# A minibinder for prefoldin subunit 4

A glycine, the only amino acid without a side chain, sits among charged and hydrophobic neighbours on a helix of prefoldin subunit 4 from Ostreococcus. This protein is the target for a 77-residue minibinder.

Target sequence: MSAAKEVTWEDQQRICAFSRMNARAHEINSEIKHKEKQIDDLDEASTELAVNDEDDACVLMGECFVKMDNEQAEAKVEAMLTRERAALEALKGERKVLREGMEELKKKLYERLGNSINLEE

Starting binder: SPLSPEEREERQREVSQKRNEALLDFLQGNDGTPTLEAVEAYKAKLRQIFAEGGADDEEIEEQLFANASFAQSLADQ

The predicted pose of the binder on its target:
């Protein structure tokens, strides 16, 4: 067994950065699940609008349903889908950056400290 | 003439390395709540990195959104 290396200030800063990145990655995973649910709900609303016999439809906007004609409702739902899908892709992009940064920190810390450190993800 | 596949891959690795270094520097320099000035300086560094890597303005905006959201969220706390 190699002699344990003393943890330097720089090592401590890397561990702290890893921990902050990991916490954000967990938040992002929850946000992704929420966005996926929102997109599924909007897709269902789009399907319901396609078969709506009425002149009007109610669209959920924030905490309220807002009544509008079917053409306006379809356009609104499509705009919301576009926006939410773009937001989902942005979250996935941020997660990728964090994972890549976390992997680099892990490699540097493992090379320095070996098995004396355990980085929980 | 266009870059070879090997040259493009090396450029991409350099961009990724610089991006990761910039994030680490930002986190180490801002161990509490970062100021708006610090976040804007970090964004400016990212813009420079992506531009030097060959990204056009549209790609830079997309990369900034993906890469700066974390820093912005820290400042918003």
């Amino acid at each position: 067994m190699s002699a344990a290396k003393e943890v330097t200030w720089e090592d401590q800063q890397r561990i702290c950065a890893f921990s902050r990145m990991n916490a954000r990655a967990h938040e992002i995973n929850s946000e992704i699940k929420h966005k996926e649910k929102q997109i599924d709900d909007l897709d269902e609303a789009s399907t319901e609008l396609a078969v709506n016999d009425e002149d009007d439809a109610c669209v959920l906007m924030g905490e309220c349903f807002v009544k509008m004609d079917n053409e306006q409702a379809e356009a609104k739902v499509e705009a919301m889908l576009t926006r939410e899908r773009a937001a989902l892709e942005a979250l996935k992009g941020e997660r990728k950056v964090l994972r890549e940064g976390m992997e680099e920190l892990k490699k540097k810390l493992y090379e320095r400290l070996g098995n004396s450190i355990n980085l929980e993800e | 003439s266009p870059l070879s596949p090997e040259e493009r891959e090396e450029r991409q690795r350099e961009v990724s390395q610089k991006r990761n270094e910039a994030l680490l520097d930002f986190l180490q320099g801002n161990d509490g709540t970062p100021t708006l000035e610090a976040v804007e300086a970090y964004k400016a560094k990212l813009r420079q990195i992506f531009a030097e890597g060959g990204a056009d303005d549209e790609e830079i905006e997309e990369q900034l959104f993906a890469n700066a959201s974390f820093a912005q969220s820290l400042a918003d706390q």

Every structure and binding outcome here is computed, and none comes from an experiment. Each round changes the parent, meaning the best binder so far. The starting design cannot be placed on the target with confidence.

## Round 1

Does R19E+L24A+L74F help predicted binding, hurt it, or do neither?

It hurts. Binder helix 1 reverses a charge and loses a leucine, while helix 3 gains an aromatic ring. Neither design docks reliably, so contacts cannot explain the decline. The starting design remains the parent.

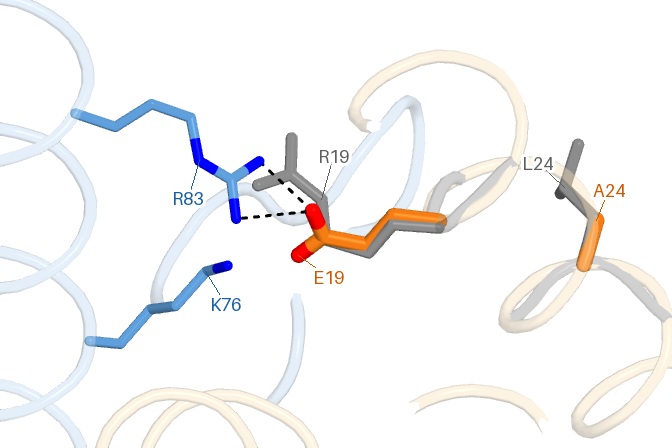
R19E+L24A near target K76 and R83, with the old binder overlaid on the new pose, old side chains gray, new ones orange and target residues blue. Only one of the repeated predictions is pictured each time, with dashes for its possible hydrogen bonds; the text goes by what most predictions agree on, which may be fewer bonds.

## Round 2

True or false: Q28M+N30S+F65E is predicted to bind better than the parent?

True, and it becomes the parent. A credible pose appears, with binder M28 on helix 1 grazing target R14 and loop residue S30 grazing target R20. Binder E65, on helix 3, has no lasting target contact. These light touches do not reveal which change matters.

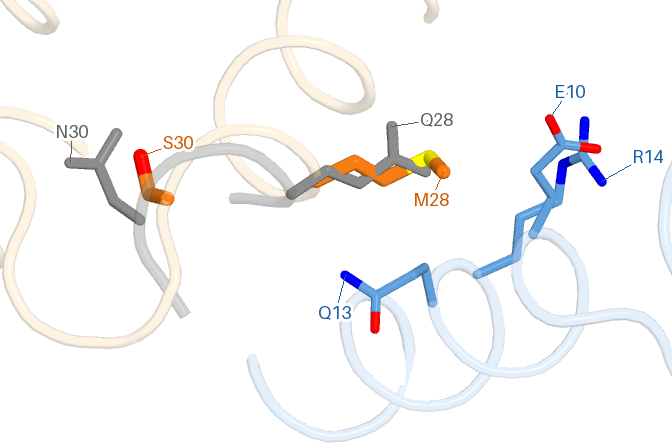
Q28M+N30S beside target E10, Q13 and R14.

## Round 3

Imagine the parent with L23I+F70M+L74D. How does its predicted affinity compare?

It is lower. On the parent's helix 3, F70 rests against target R24 and L74 against target R20, while L23 on helix 1 has no steady partner. The variant's placement is uncertain. Arginine has a nonpolar stem, and methionine and aspartate may cover these stems less well.

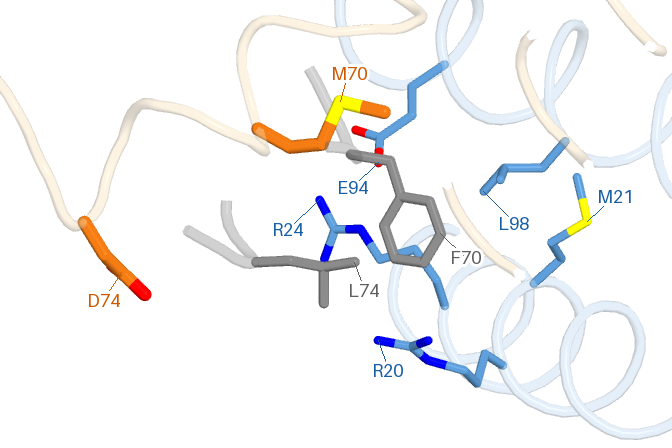
F70M+L74D overlaid on the parent's pose, near target R20, M21 and R24.

## Round 4

Is predicted binding diminished by N20G?

Yes, greatly. Binder N20 has no steady target contact, yet without it the pose becomes unreliable. Contacts offer no explanation, though glycine's flexibility could loosen helix 1.

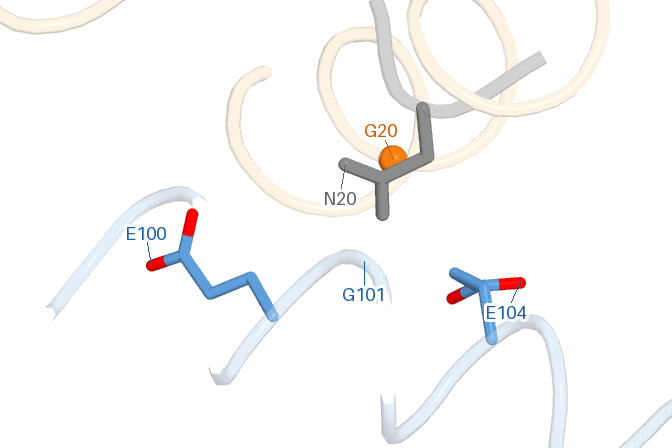
N20G beside target E100, G101 and E104.

## Round 5

Is it correct to say that N20S outperforms the parent in predicted binding?

No, it underperforms, and again no dependable pose emerges. Serine lacks glycine's unusual flexibility, so a loosened helix is probably not the whole story. Asparagine's size and amide group may both matter here.

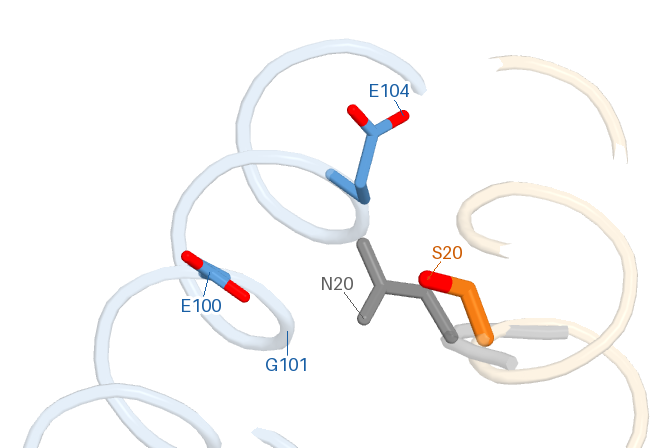
N20S beside target E100, G101 and E104.

## Round 6

How does L24F rate for predicted binding: helpful, harmful or neutral?

It is helpful, and is carried forward. The leucine on helix 1 has no stable partner, whereas phenylalanine lies against target Q13, R14, A17 and L105, plausibly burying surface across both target helices. Elsewhere, binder N20 gains a hydrogen bond to target E104, binder M28 meets target A17, and binder F70 meets target M21.

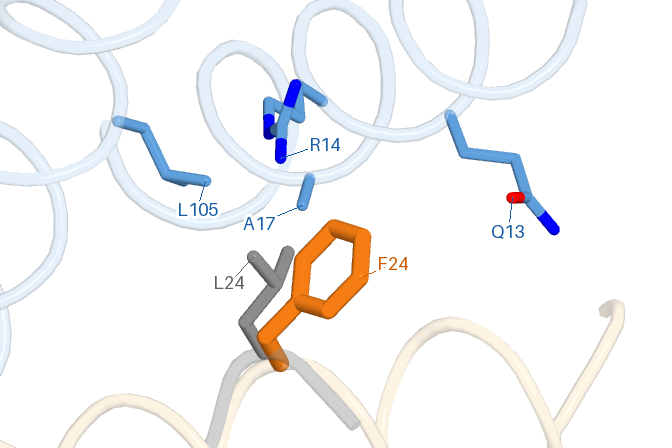
L24F with target Q13, R14, A17 and L105.

## Round 7

True or false: N20D+F24A+L27E is expected to outperform the parent?

False, it falls far short. All three changes alter contacts from helix 1. The parent's N20 hydrogen-bonds to target E104, its F24 spans both target helices, and its L27 covers target A17 and M21 while its backbone bonds to target R20. The variant has no trustworthy pose. Lost hydrophobic bulk and an acid facing a glutamate are both plausible causes.

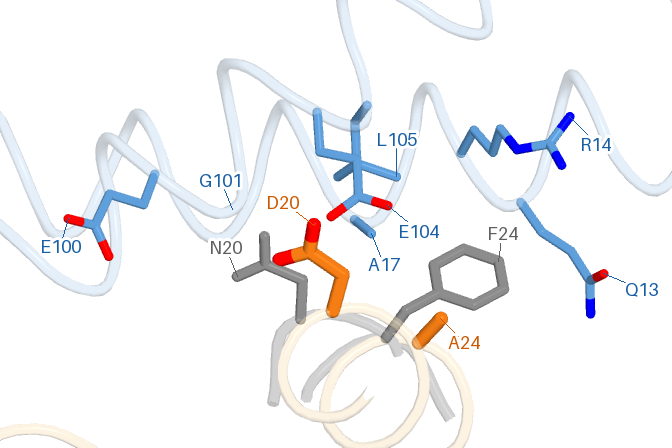
N20D+F24A overlaid on the parent's pose, near target A17, E104 and L105.

## Round 8

Suppose the parent carries E21Q+F24I. What happens to its modelled affinity?

It rises, making this the new parent. Binder position 21, on helix 1, has no steady contact before or after. The pose shifts, and isoleucine sits against target G101 and L105, where its compact shape may suit the room that glycine leaves.

Binder N20 switches its hydrogen bond from target E104 to E100, while binder M28 and F70 gain packing against target R14 and E94, respectively. The salt bridge from binder R19 to target E100 disappears, as does binder L27's backbone bond. Neither change can take sole credit.

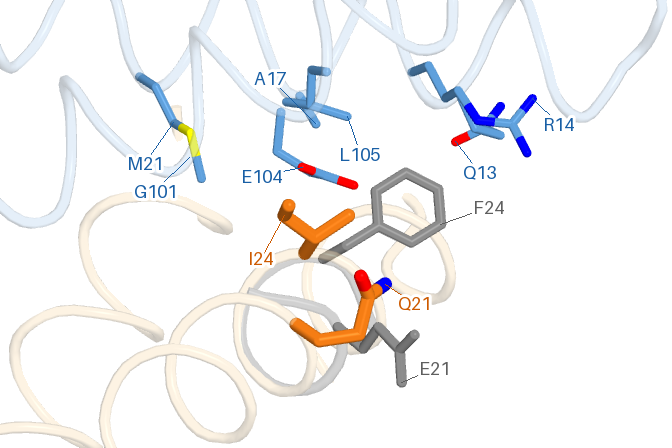
E21Q+F24I near target A17, G101, E104 and L105.

## Round 9

Does R19K+L27Y+M28E diminish predicted binding?

No, it enhances it, and all three helix 1 changes are kept. In a shifted pose, binder K19 forms a salt bridge with target E100, where arginine only brushes target V97. Binder Y27 lies against target M21 and L98, in place of leucine's A17 and M21. Binder E28 retains target Q13 but gives up methionine's packing against target E10 and R14.

The backbones of binder Y27 and E28 both hydrogen-bond to target R20. Binder N20 trades its hydrogen bond for a seat against target E100, G101 and E104, while helix 3 loses some packing. Together, charge pairing and backbone bonding appear to outweigh the losses.

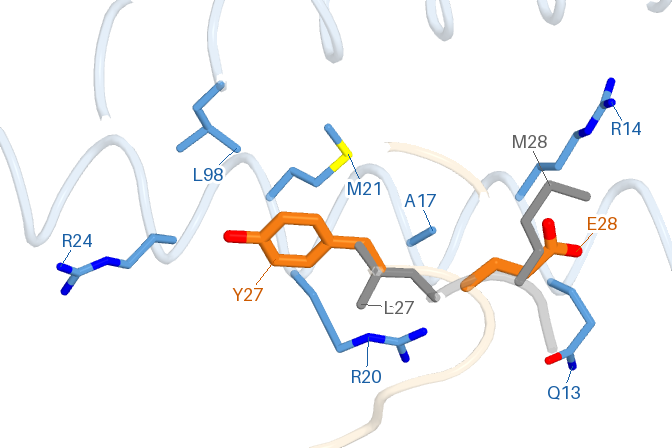
L27Y+M28E with target Q13, R20, M21 and L98.

## Round 10

Is it fair to say that Q21G+Y27I+S30V beats the parent in predicted binding?

No, it does worse. Glycine removes the hydrogen bond that binder Q21 now makes to target K108. As the pose shifts, binder I27 meets target A17 and R20 instead of M21 and L98. Binder V30 preserves a backbone bond to target R20 and binder G32 adds another, but those from positions 27 and 28 vanish. New helix 3 contacts with target E94 and V97 apparently do not compensate.

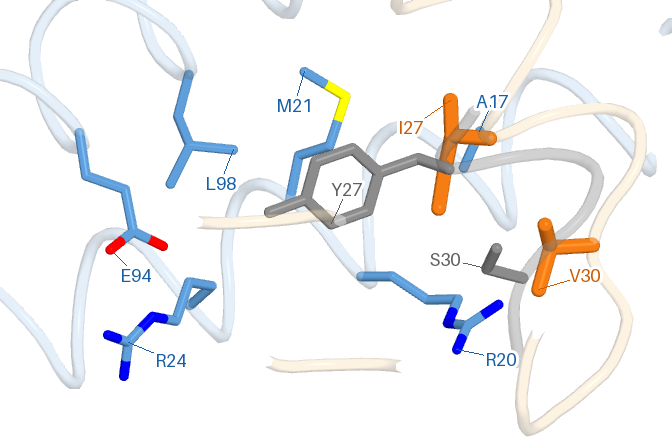
Y27I+S30V near target A17, R20, M21 and L98.

## Round 11

Is Y27I+E28M+A66L a help, a hindrance or neutral for predicted binding?

It is a large hindrance, leaving no reliable pose. The changes remove the tyrosine covering target M21 and L98 and the glutamate beside target Q13. They also enlarge a helix 3 alanine that just reaches target V97. Lost packing, lost charge or crowding could each contribute.

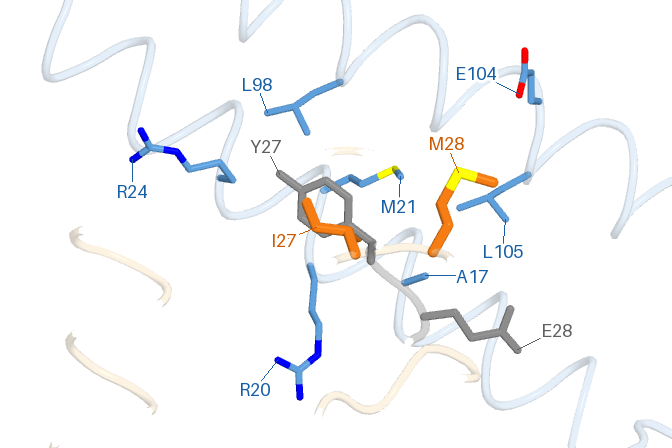
Y27I+E28M near target A17, R20, M21 and L98.

## Round 12

True or false: E28K is predicted to bind more tightly than the parent?

False, it does far worse. Binder E28 leans on target Q13 and bonds through its backbone to target R20, but the lysine variant cannot be placed confidently. With target R14 and R20 nearby, repulsion between positive charges is a reasonable inference, even though the glutamate makes no salt bridge.

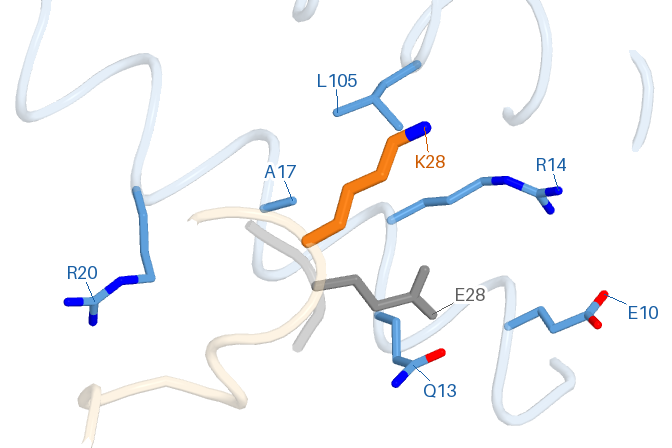
E28K beside target E10, Q13, R14 and R20.

## Round 13

Picture a binder differing from the parent only by K19D+F70V. How does its computed affinity compare?

It is much lower, and the docking becomes uncertain. Aspartate replaces the lysine paired with target E100, potentially turning attraction into repulsion. Valine also has less reach than the phenylalanine resting on target E94. The two effects cannot be separated here.

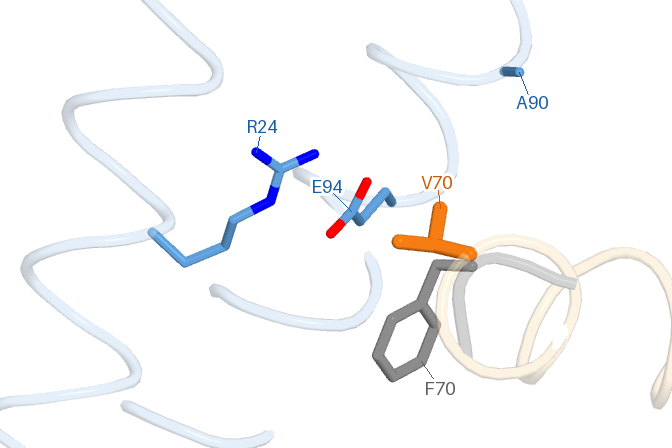
F70V overlaid on the parent's pose, near target R24, A90 and E94.

## Round 14

Is predicted binding weakened by Q17H+I24M?

Yes, severely, and no convincing pose remains. On helix 1, binder Q17 only skims target E104, while binder I24 nestles against target E104 and L105. Flexible methionine may fill that space less well than branched isoleucine, although histidine could share the blame.

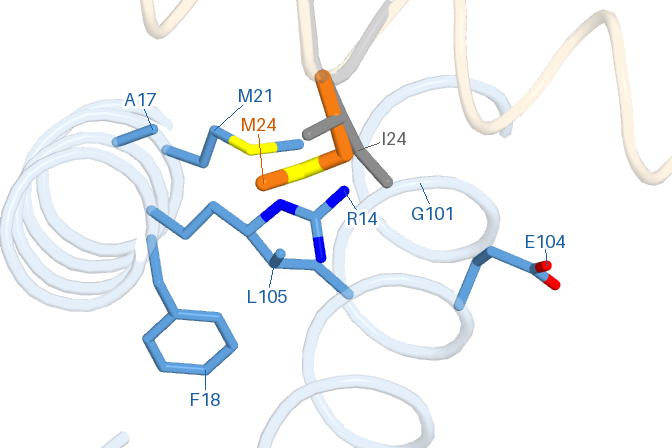
I24M overlaid on the parent's pose, near target G101, E104 and L105.

## Round 15

Is it correct to expect L23Q+E28I to outperform the parent?

No, it underperforms by a wide margin. Binder L23 now packs against target M21 and V97, and glutamine keeps the first contact while hydrogen-bonding to the backbone of the second. Binder I28 still meets target Q13, and packing is gained elsewhere. The contacts alone do not explain the drop, but burying a polar amide or losing an acid near the target's arginines might.

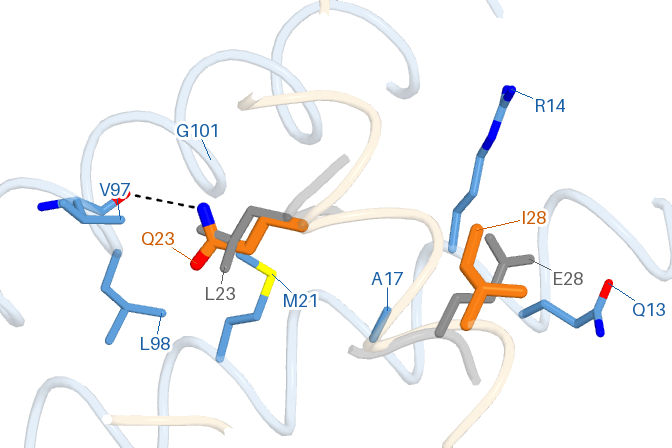
L23Q+E28I with target Q13, R14, M21 and V97.

## Round 16

Does N20E+L23M+S30V help, hurt or leave predicted binding unchanged?

It hurts badly. The pose shifts, taking binder position 20 away from target E100, G101 and E104 and into salt bridges with target R14 and K108. Binder M23 keeps target M21 but exchanges V97 for G101 and L105. Binder V30 merely grazes target R20, where serine has a backbone bond.

Binder K19, Q21 and Y27 also lose their polar links. The new salt bridges seem poor compensation for the arrangement they replace.

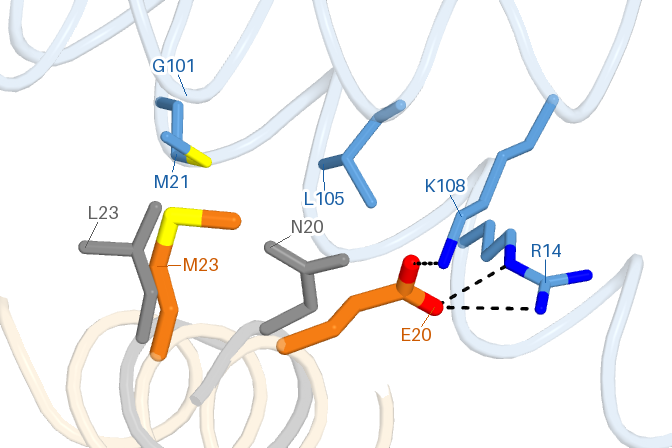
N20E+L23M near target R14, M21 and K108, with the old binder overlaid on the new pose.

## Round 17

True or false: K19H+F70Y improves on the parent's modelled binding?

False, it is far worse. Histidine, usually uncharged, touches target V97 and forfeits the salt bridge to target E100. Tyrosine lies against target R24 rather than E94. Helix 1 gains some packing, but binder N20 slips from target G101 and E104, and binder E28 loses its backbone bond. As in round 13, either change could be responsible.

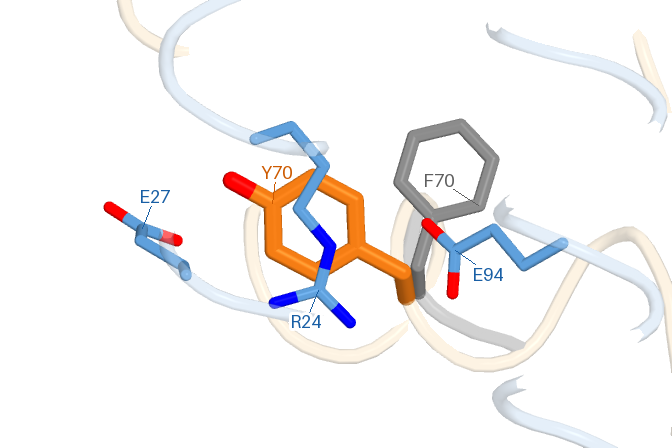
F70Y near target R24, E27 and E94, with the old binder overlaid on the new pose.

## Round 18

Imagine adding Q17Y+N67V to the parent. Where does its predicted affinity land?

It lands much lower. Both positions go from glancing contact to firmer packing: binder Y17 meets target E104 and K108, hydrogen-bonding to the latter, and V67 on binder helix 3 meets target V97. Binder E28 loses its backbone bond to target R20, which may contribute but does not clearly account for so large a fall.

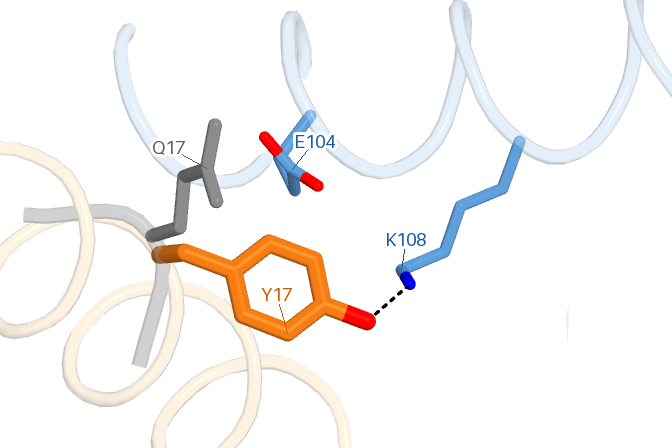
Q17Y beside target E104 and K108.

## What the target asks of a binder

The best design comes from round 9 and differs from the start by R19K+E21Q+L24I+L27Y+Q28E+N30S+F65E. Its predicted binding is far better than the start's, and its interface is modelled with confidence.

Final binder: SPLSPEEREERQREVSQKKNQALIDFYEGSDGTPTLEAVEAYKAKLRQIFAEGGADDEEIEEQLEANASFAQSLADQ

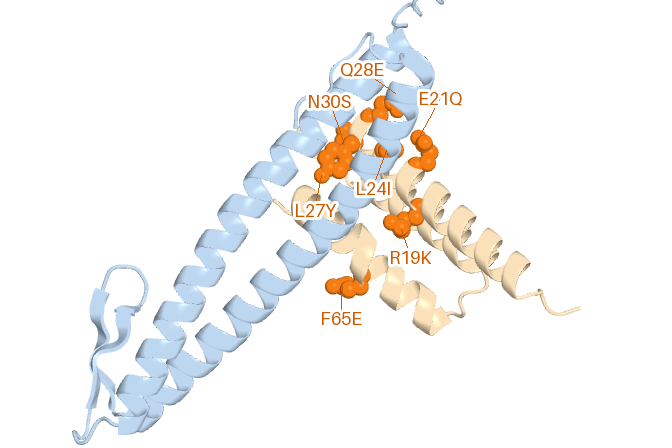
The final complex, with the target pale blue, the binder pale orange and side chains that differ from the start as orange spheres.

The predictions favor an interface carried by binder helix 1, with a hydrophobic centre: L23 against target M21 and V97, branched I24 against target E104 and L105, and aromatic Y27 against target M21 and L98. On helix 3, binder F70 adds a ring against target E94.

Around that centre, they favor a positive side chain at binder position 19 for target E100, asparagine at 20 over target G101, an amide at 21 for target K108, and an acid at 28 near the target's arginines. Target R20 is held by the backbones of binder Y27, E28 and S30, with binder D31 alongside.

Single changes argue most directly against shrinking binder N20 or putting lysine at position 28. Combined changes suggest, less firmly, avoiding acids at binder positions 19 and 20, smaller or more polar residues in the hydrophobic centre, and replacements for F70. Extra contacts do not by themselves improve predicted binding, and variants of the final design that give up backbone bonds to target R20 fare worse.